Designing a minibinder against a Croceimicrobium nucleoid-associated protein

The starting design is a helical minibinder of 91 residues, set against the nucleoid-associated protein H4K34_03115 from Croceimicrobium.

Starting design: SKFAEIETLIILAVMNPDKADYIFKLIEKTIDELSSDERRELAEMAKELLKEMHKQGLISDEEFEEVDKSLESESVEGFIKFAKFVVKTFQ

Target: MFGNIKDMMGKLQEAQAQAKDMKDRLEQIEIKESFQGIEIVINGNRKLRDLKIDPALAQDAEELEDKLLLALNKALEKAEALHDAEMKKMASGMMPGLDMFN

Computed backbone of the complex, before any changes:
């Protein structure tokens, strides 16, 4: 940027392409979370793809709600961790000592 | 250098839109540490990038004028507006 505008433009265009590639790769990676009769499939972009509930849980709405919340939060945490790990790999070496994934 | 840090942070924000708000706070901190001479130099460099973006047809005449004007104050707020605009353009 601050010594060569052409170089900065190229870096910005490459960053844009890398962000698109990462988003496309993460869209295809699925995580299956199973928790106490609930199965959730979520992808690396935190999009829910499937939800299955054991019929036994349908008889107690409070129990179902409690377990579903826990299962959803576990799935979201795993998806976020996958996204952060992929971004850390892409950003590796660009700014040593920077830790934007804590 | 602090300029290289700002450049890298802008590039990282383009690469990871989900972390952009956090990254803008880091850019703000780095700009706060600049001297008045360094802020003037940063504004000149930012205006050159903005001109190149305009020349390549990436931004409108109206967008160019608005952001170019915001850099004249050499303020943290003007620099952050510029950084956000660059990141938005390359999303």
């Amino acid at each position: 940027m601050f010594g060569n505008i052409k170089d900065m433009m190229g870096k910005l265009q490459e960053a844009q392409a890398q962000a698109k590639d990462m988003k496309d790769r993460l869209e295809q990676i699925e995580i299956k979370e199973s928790f106490q009769g609930i199965e959730i499939v979520i992808n690396g972009n935190r999009k829910l793809r499937d939800l299955k509930i054991d019929p036994a849980l349908a008889q107690d709405a409070e129990e179902l709600e409690d377990k579903l919340l826990l299962a959803l939060n576990k799935a979201l945490e795993k998806a976020e961790a996958l996204h952060d790990a992929e971004m850390k790999k892409m950003a590796s070496g660009m700014m040593p000592g920077l830790d934007m994934f804590n | 250098s602090k300029f290289a840090e700002i450049e890298t942070l802008i590039i990282l924000a383009v690469m990871n839109p989900d972390k952009a708000d956090y990254i803008f706070k880091l850019i703000e901190k780095t700009i706060d540490e600049l001297s008045s001479d360094e802020r003037r130099e940063l504004a000149e460099m930012a205006k050159e990038l903005l001109k190149e973006m305009h020349k390549q047809g990436l931004i409108s005449d109206e967008e160019f004028e608005e952001v170019d004007k915001s850099l004249e104050s050499e303020s943290v707020e003007g620099f952050i507006k510029f950084a956000k605009f660059v990141v938005k353009t390359f999303q």

The binder's first helix lies between two methionine-rich stretches of the target, one near each end of its chain. Binder helices 3 and 5 cover the N-terminal stretch from Phe2 to Gln16, while helix 2 reaches target Arg46, His83 and Met100. All structures and effects on binding here are computed, and none has been tested by experiment. Each round mutates the template, meaning the best design so far.

1. Leu49→Trp changes a helix 3 residue that rests against target Ile5, Met8, Met9 and Leu12. The thing to know about this mutation is that it is predicted to weaken the interaction, so it is dropped. Tryptophan reaches target Phe2 but gives up Ile5 and Met9, and binder Phe90 also loses target Met9. The ring is probably too bulky for a space that leucine fits.

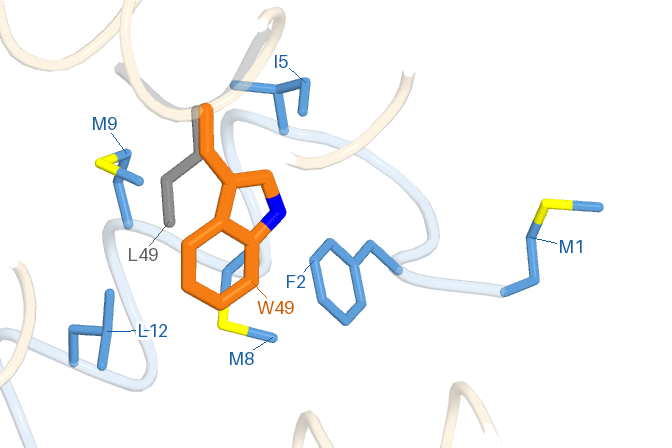
Leu49→Trp near target Phe2, Ile5, Met8, Met9 and Leu12, with the old side chain gray, the new one orange and target residues blue. These views use one predicted model apiece and draw its polar contacts as dashes; some don't hold up in repeat predictions, and the text doesn't count them.

2. Met15→Ala shortens a helix 1 side chain that touches target Ala15, Met90 and Met94. What it does, basically, is leave predicted binding as it was, and the template stands. Alanine keeps target Ala15 and Met94, which suggests that the reach to Met90 from here is dispensable.

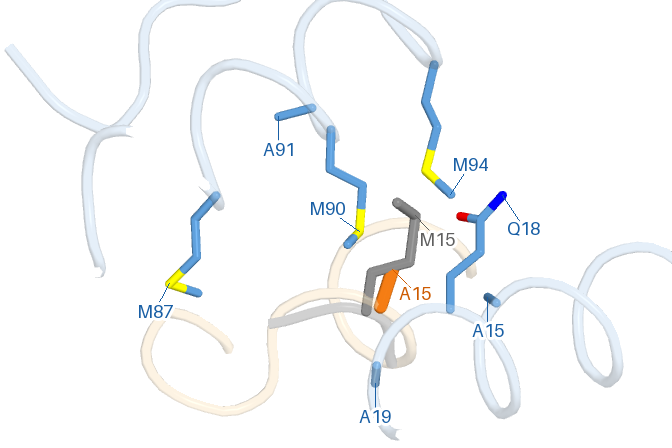
Met15→Ala beside target Ala15, Met90 and Met94.

3. Ile11→Val trims a helix 1 residue lying among target Met8, Lys11 and Met94. The predicted call is no effect on binding, so isoleucine stays. Valine loses Lys11 but holds both methionines, apparently preserving enough hydrophobic contact.

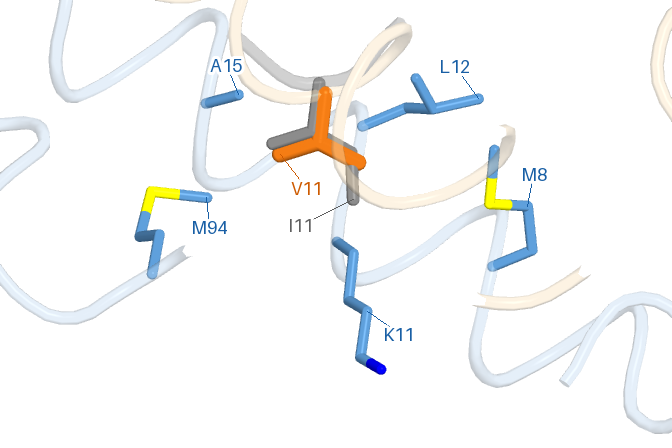
Ile11→Val among target Met8, Lys11 and Met94.

4. Leu12→Asp and Phe90→Ser come together. Binder Leu12, in helix 1, meets target Ala91, Met94 and Met100; Phe90, in helix 5, covers target Met9, Leu12, Gln13 and Gln16, with a backbone hydrogen bond to the last. Set against the template, the variant's predicted affinity comes out behind, and it is discarded. Aspartate touches only target Leu98, and serine just grazes target Leu12 and Gln16. Lost hydrophobic packing is the likely cost, though the two mutations' shares cannot be separated.

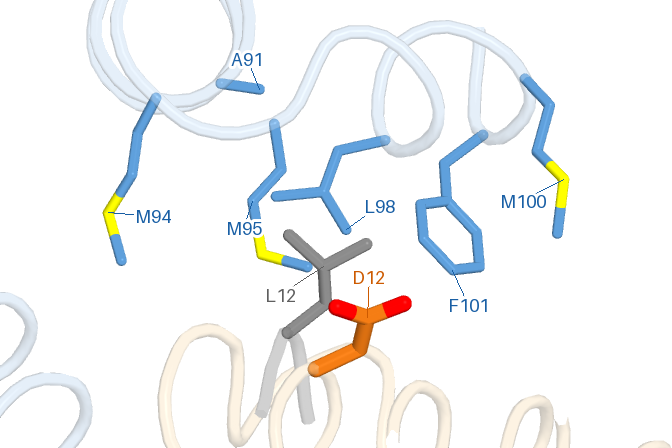
Leu12→Asp with target Ala91, Met94, Leu98 and Met100.

5. Asp18→Asn removes the charge from a helix 2 residue that forms a salt bridge with target Arg46 and a hydrogen bond with His83. The point to note is that the modeled interaction is about as strong as before, so aspartate remains. Asparagine keeps the His83 contacts without the salt bridge, suggesting that the charge adds little in this setting.

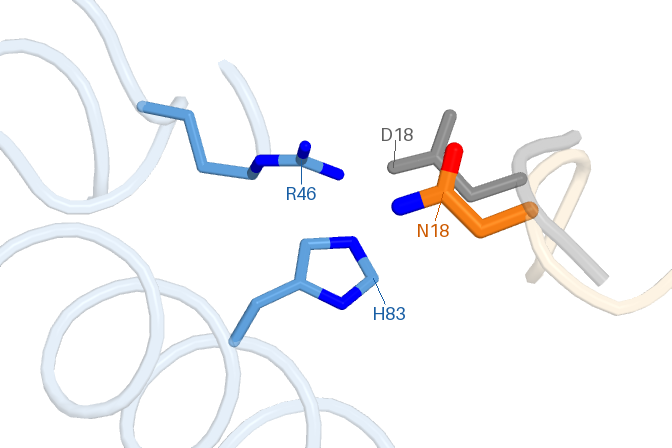
Asp18→Asn beside target Arg46 and His83.

6. Ala4→Tyr puts a ring at a helix 1 position with no stable target contact. In essence, it leaves expected binding unchanged and is not kept. Tyrosine only brushes target Met1, probably burying too little surface to matter.

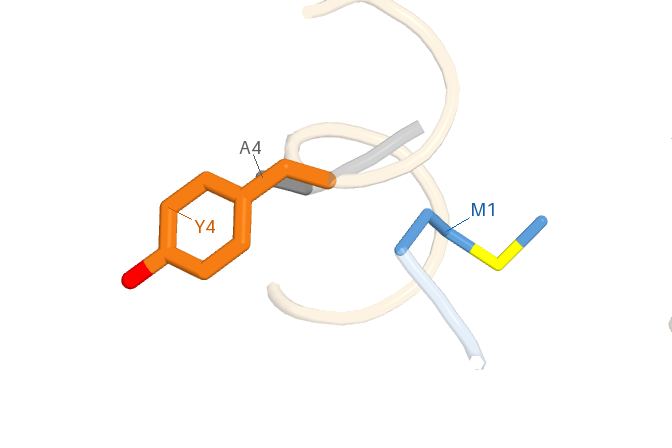
Ala4→Tyr near target Met1.

7. Leu12→Tyr replaces the binder leucine that sits against target Ala91, Met94 and Met100. The prediction here is no real change in binding, and leucine stays. Tyrosine settles on target Leu98 and Phe101 instead, so one set of hydrophobic contacts may compensate for another.

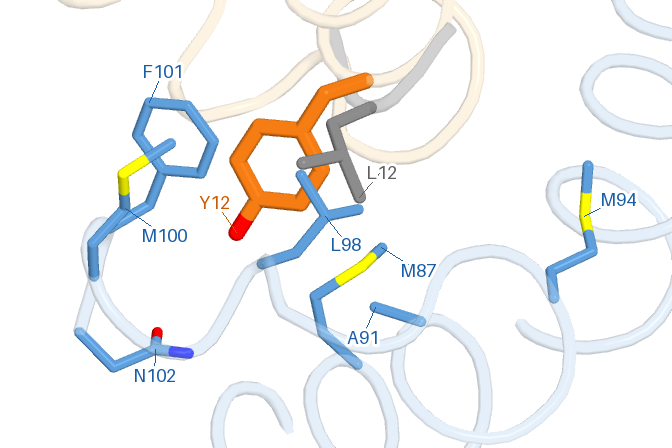
Leu12→Tyr with target Ala91, Met94, Leu98, Met100 and Phe101.

8. Phe3→Met alters a helix 1 residue that only skims target Phe2. The variant's computed affinity comes out even with that of the template, which is retained. Methionine makes the same glancing contact, so its flexibility seems to offer nothing.

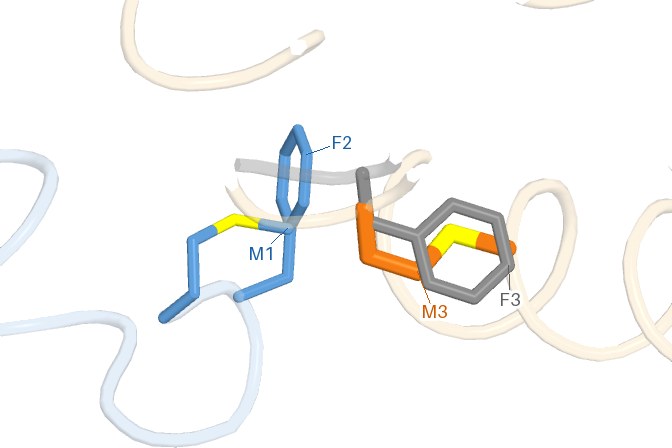
Phe3→Met near target Met1 and Phe2.

9. Phe3→Tyr adds a hydroxyl to that same binder ring at the fringe of target Phe2. The thing to know is that it is predicted to leave the interaction alone, so it is passed over. Tyrosine also scarcely reaches Phe2, and its hydroxyl finds no partner on the target.

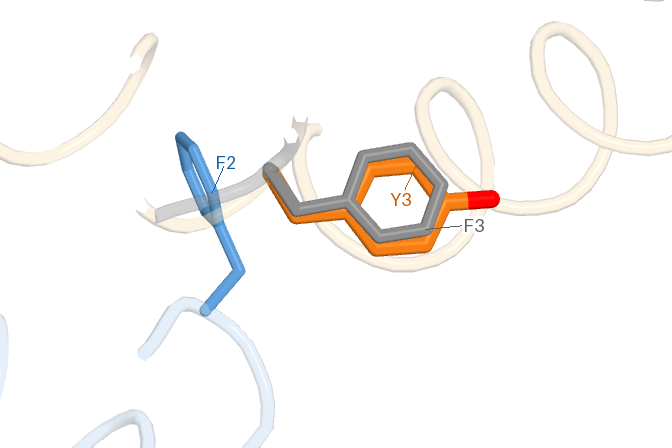
Phe3→Tyr near target Phe2.

10. Glu5→Tyr is paired with Phe90→Ile. Binder Glu5, in helix 1, has no lasting target contact, whereas Phe90 spans target Met9, Leu12, Gln13 and Gln16. What the pair does is reduce predicted binding, and neither is kept. Tyrosine gains target Met95, but isoleucine retains only target Leu12 and the backbone bond to Gln16. Binder Asp18 also loses target His83. As in round 4, removing the Phe90 ring is a plausible cause, though again it is not isolated.

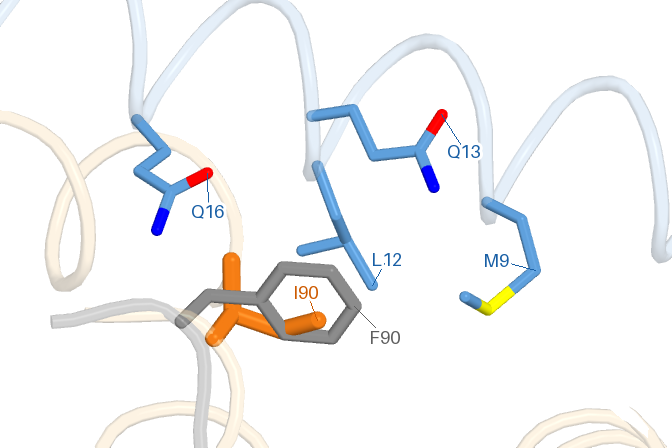
Phe90→Ile with target Met9, Leu12, Gln13 and Gln16.

11. Phe3→Leu exchanges the ring that grazes target Phe2 for a branched aliphatic side chain. The predicted call is that binding is unaffected, and the template stands. Leucine stays just as peripheral, although binder Met45 picks up target Met1. Position 3 appears to lie too near the edge for these substitutions to count.

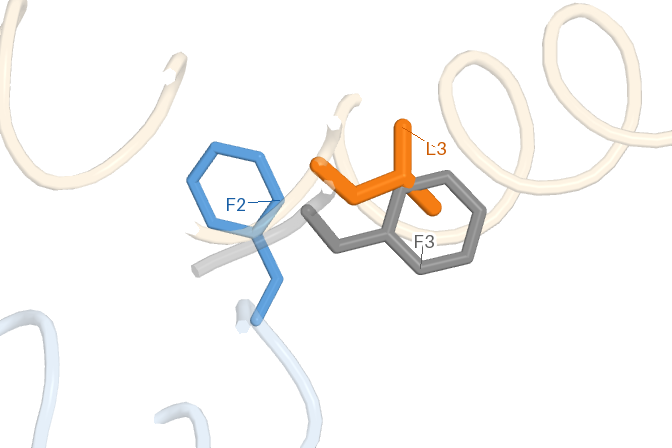
Phe3→Leu near target Phe2.

12. Asn16→Leu changes the loop between binder helices 1 and 2, where asparagine leans on target Met87. Set against the template, this variant's predicted affinity comes out ahead, and it becomes the new template. Leucine keeps Met87 and adds target Met90. A nonpolar side chain probably suits these methionines better than an amide, which must shed water to pack there and gets little hydrogen bonding in return.

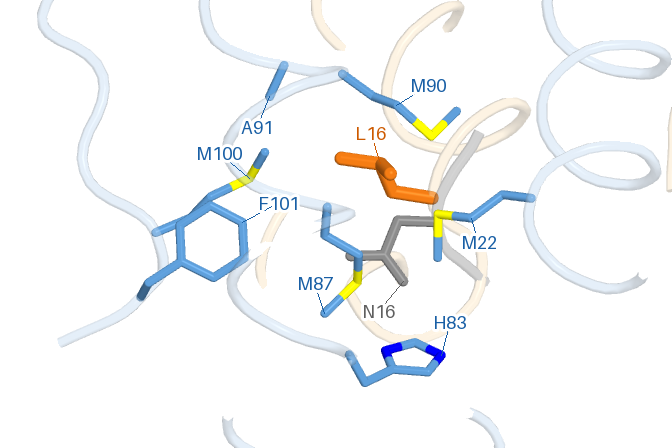
Asn16→Leu with target Met87, Met90 and Ala91.

13. Met15→Leu and Pro17→Ser flank the new leucine. In this template, binder Met15 contacts target Ala15, Gln18, Met90 and Met94, while Pro17, opening helix 2, lightly touches target Ala19. The point to note is that the pair leaves predicted binding about the same, so neither is adopted. Leu15 loses target Met94, serine makes no steady contact, and binder Lys19 gains a salt bridge to target Asp84. These shifts may be minor, or may cancel.

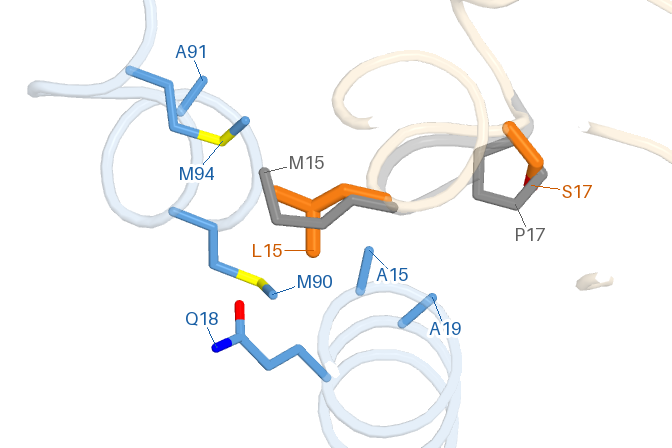
Met15→Leu and Pro17→Ser beside target Ala15, Gln18, Ala19, Met90 and Met94.

14. Gln56→Arg lengthens a helix 3 residue that hardly reaches target Met9 and Gln13. Basically, it leaves modeled binding where it was, and the template keeps glutamine. Arginine lies against Met9, and binder Leu16 gains target Ala91. The new charge forms no salt bridge with the target, and the extra packing alone seems insufficient.

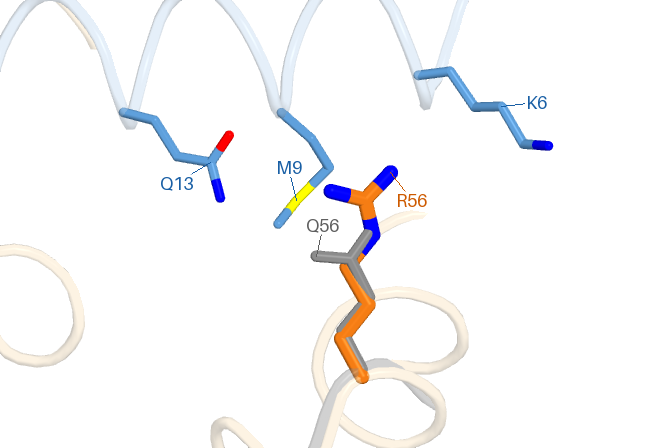
Gln56→Arg near target Lys6, Met9 and Gln13.

15. Glu7→Leu comes with Met53→Ile. Binder Glu7, in helix 1, touches target Met1 and Met8 and sits near the like-charged Asp7; Met53, in helix 3, touches target Met9. The prediction is reduced binding, and both are dropped. Leu7 meets target Phe2 and Met8, while Ile53 keeps Met9. Binder helix 1 gains further contacts with target Phe2 and Met8, but binder Met45 loses the former and Leu49 the latter. This rearrangement may loosen the hold of helix 3, though either mutation could be responsible.

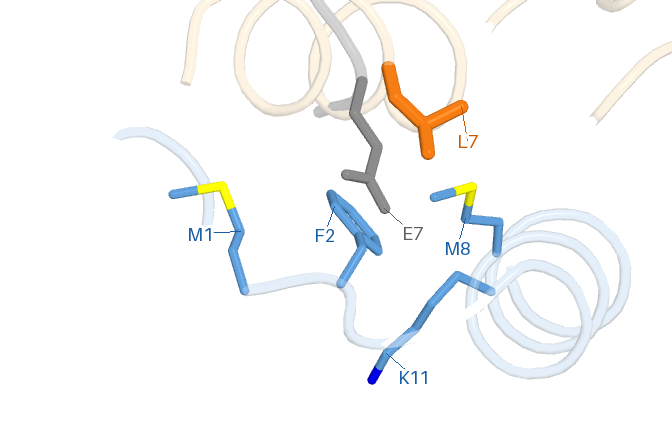
Glu7→Leu with target Met1, Phe2, Met8 and Lys11.

16. Glu7→Lys reverses the binder charge beside target Met1, Asp7 and Met8, while Val14→Glu changes a helix 1 residue resting on target Ala15 and Gln16. The variant's computed affinity falls behind the template's, so it is set aside. Lysine forms a salt bridge with target Asp7 and contacts Met8 and Lys11. Glutamate adds target Leu12 and a hydrogen bond to the Gln16 backbone. However, hydrogen bonds from binder Asp18 to target His83 and from binder Gln91 to target Gln16 disappear. Those losses, or the cost of placing a charge against nonpolar residues, may outweigh the gains.

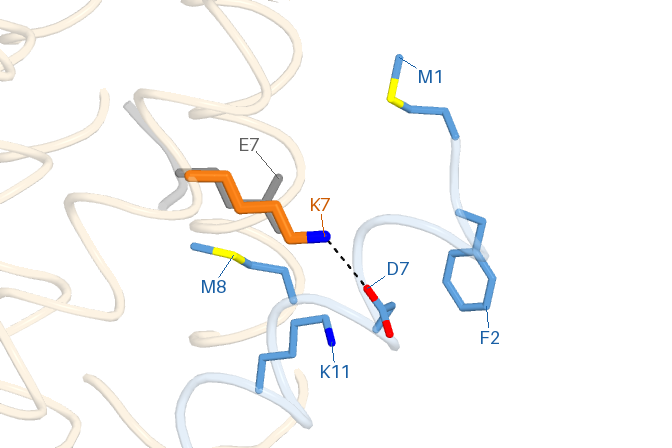
Glu7→Lys with target Met1, Asp7, Met8 and Lys11.

17. Asp18→Glu is combined with Gln56→Arg. Binder Asp18 engages target Arg46 and His83, and Gln56 brushes target Met9 and Gln13. The thing to know about this pair is that it is predicted to strengthen the interaction, and both enter the template. Glutamate keeps the Arg46 salt bridge and releases His83, while arginine lies against Met9. Elsewhere, binder Glu7 gains a salt bridge to target Lys11, and binder Leu12 and Leu16 pick up target Met100 and Ala91, respectively. Since Arg56 alone is neutral in round 14, Glu18 seems to make the difference, by itself or together with the arginine. Its extra length may let the neighboring surfaces settle more closely.

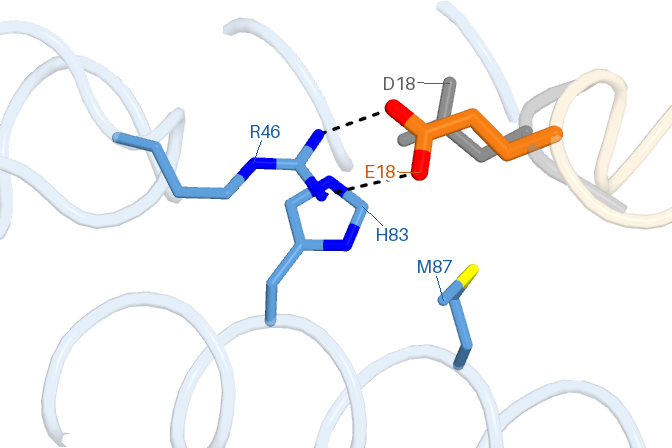
Asp18→Glu beside target Arg46, His83 and Met87.

18. Ile11→Val and Met15→Ala now appear together. Binder Ile11 touches target Lys11, Leu12 and Met94, and Met15 touches target Ala15, Gln18, Met90 and Met94. What the pair does, basically, is leave predicted binding as it was, and the template stands. Valine keeps the same partners, while alanine loses Gln18 and Met90. As rounds 2 and 3 suggest, smaller nonpolar side chains appear adequate here.

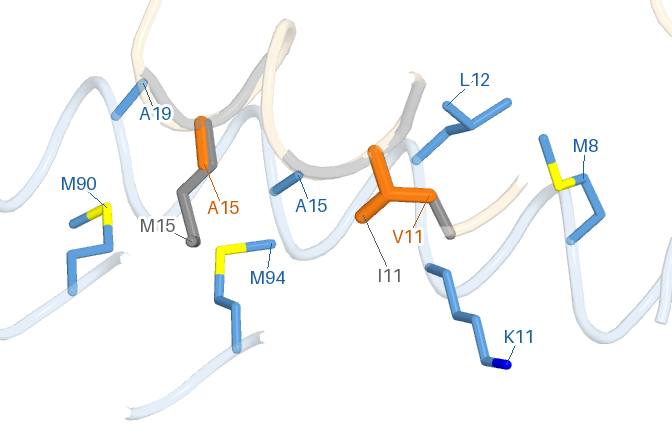
Ile11→Val and Met15→Ala among target Lys11, Leu12, Ala15, Met90 and Met94.

The best design overall is the template from round 17, carrying Asn16→Leu, Asp18→Glu and Gln56→Arg. It is predicted to bind far better than the starting design, and its interface is modeled with confidence.

Final design: SKFAEIETLIILAVMLPEKADYIFKLIEKTIDELSSDERRELAEMAKELLKEMHKRGLISDEEFEEVDKSLESESVEGFIKFAKFVVKTFQ

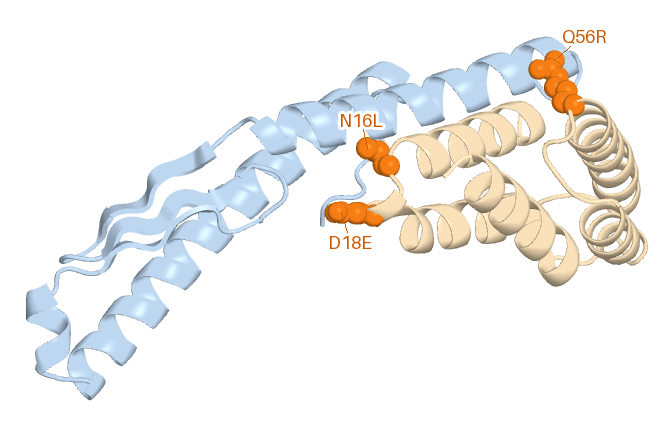
The final complex, with the target pale blue, the binder pale orange and the side chains that differ from the start as orange spheres.

Against this target, the predictions favor broad hydrophobic coverage of both methionine-rich stretches. Binder Leu49 and Phe90 cover the N-terminal helix around target Met9 and Leu12. Leucine is preferred to tryptophan at 49, and the ring at 90 looks worth keeping, although that evidence comes from paired mutations. On the C-terminal stretch, the predictions favor leucine at binder position 16, against target Met87 and Met90, and accept leucine or tyrosine at position 12. At the polar edge, they favor binder Glu18 facing target Arg46, in combination with Arg56 over target Met9.

Binder positions 11 and 15 tolerate smaller nonpolar side chains, and the mutations tried at 3 and 4 make little predicted difference. The models argue against crowding position 49, making positions 12 and 90 small and polar together, and either of the paired changes that replace Glu7. A new contact is best judged alongside whatever the rest of the interface gives up to make it.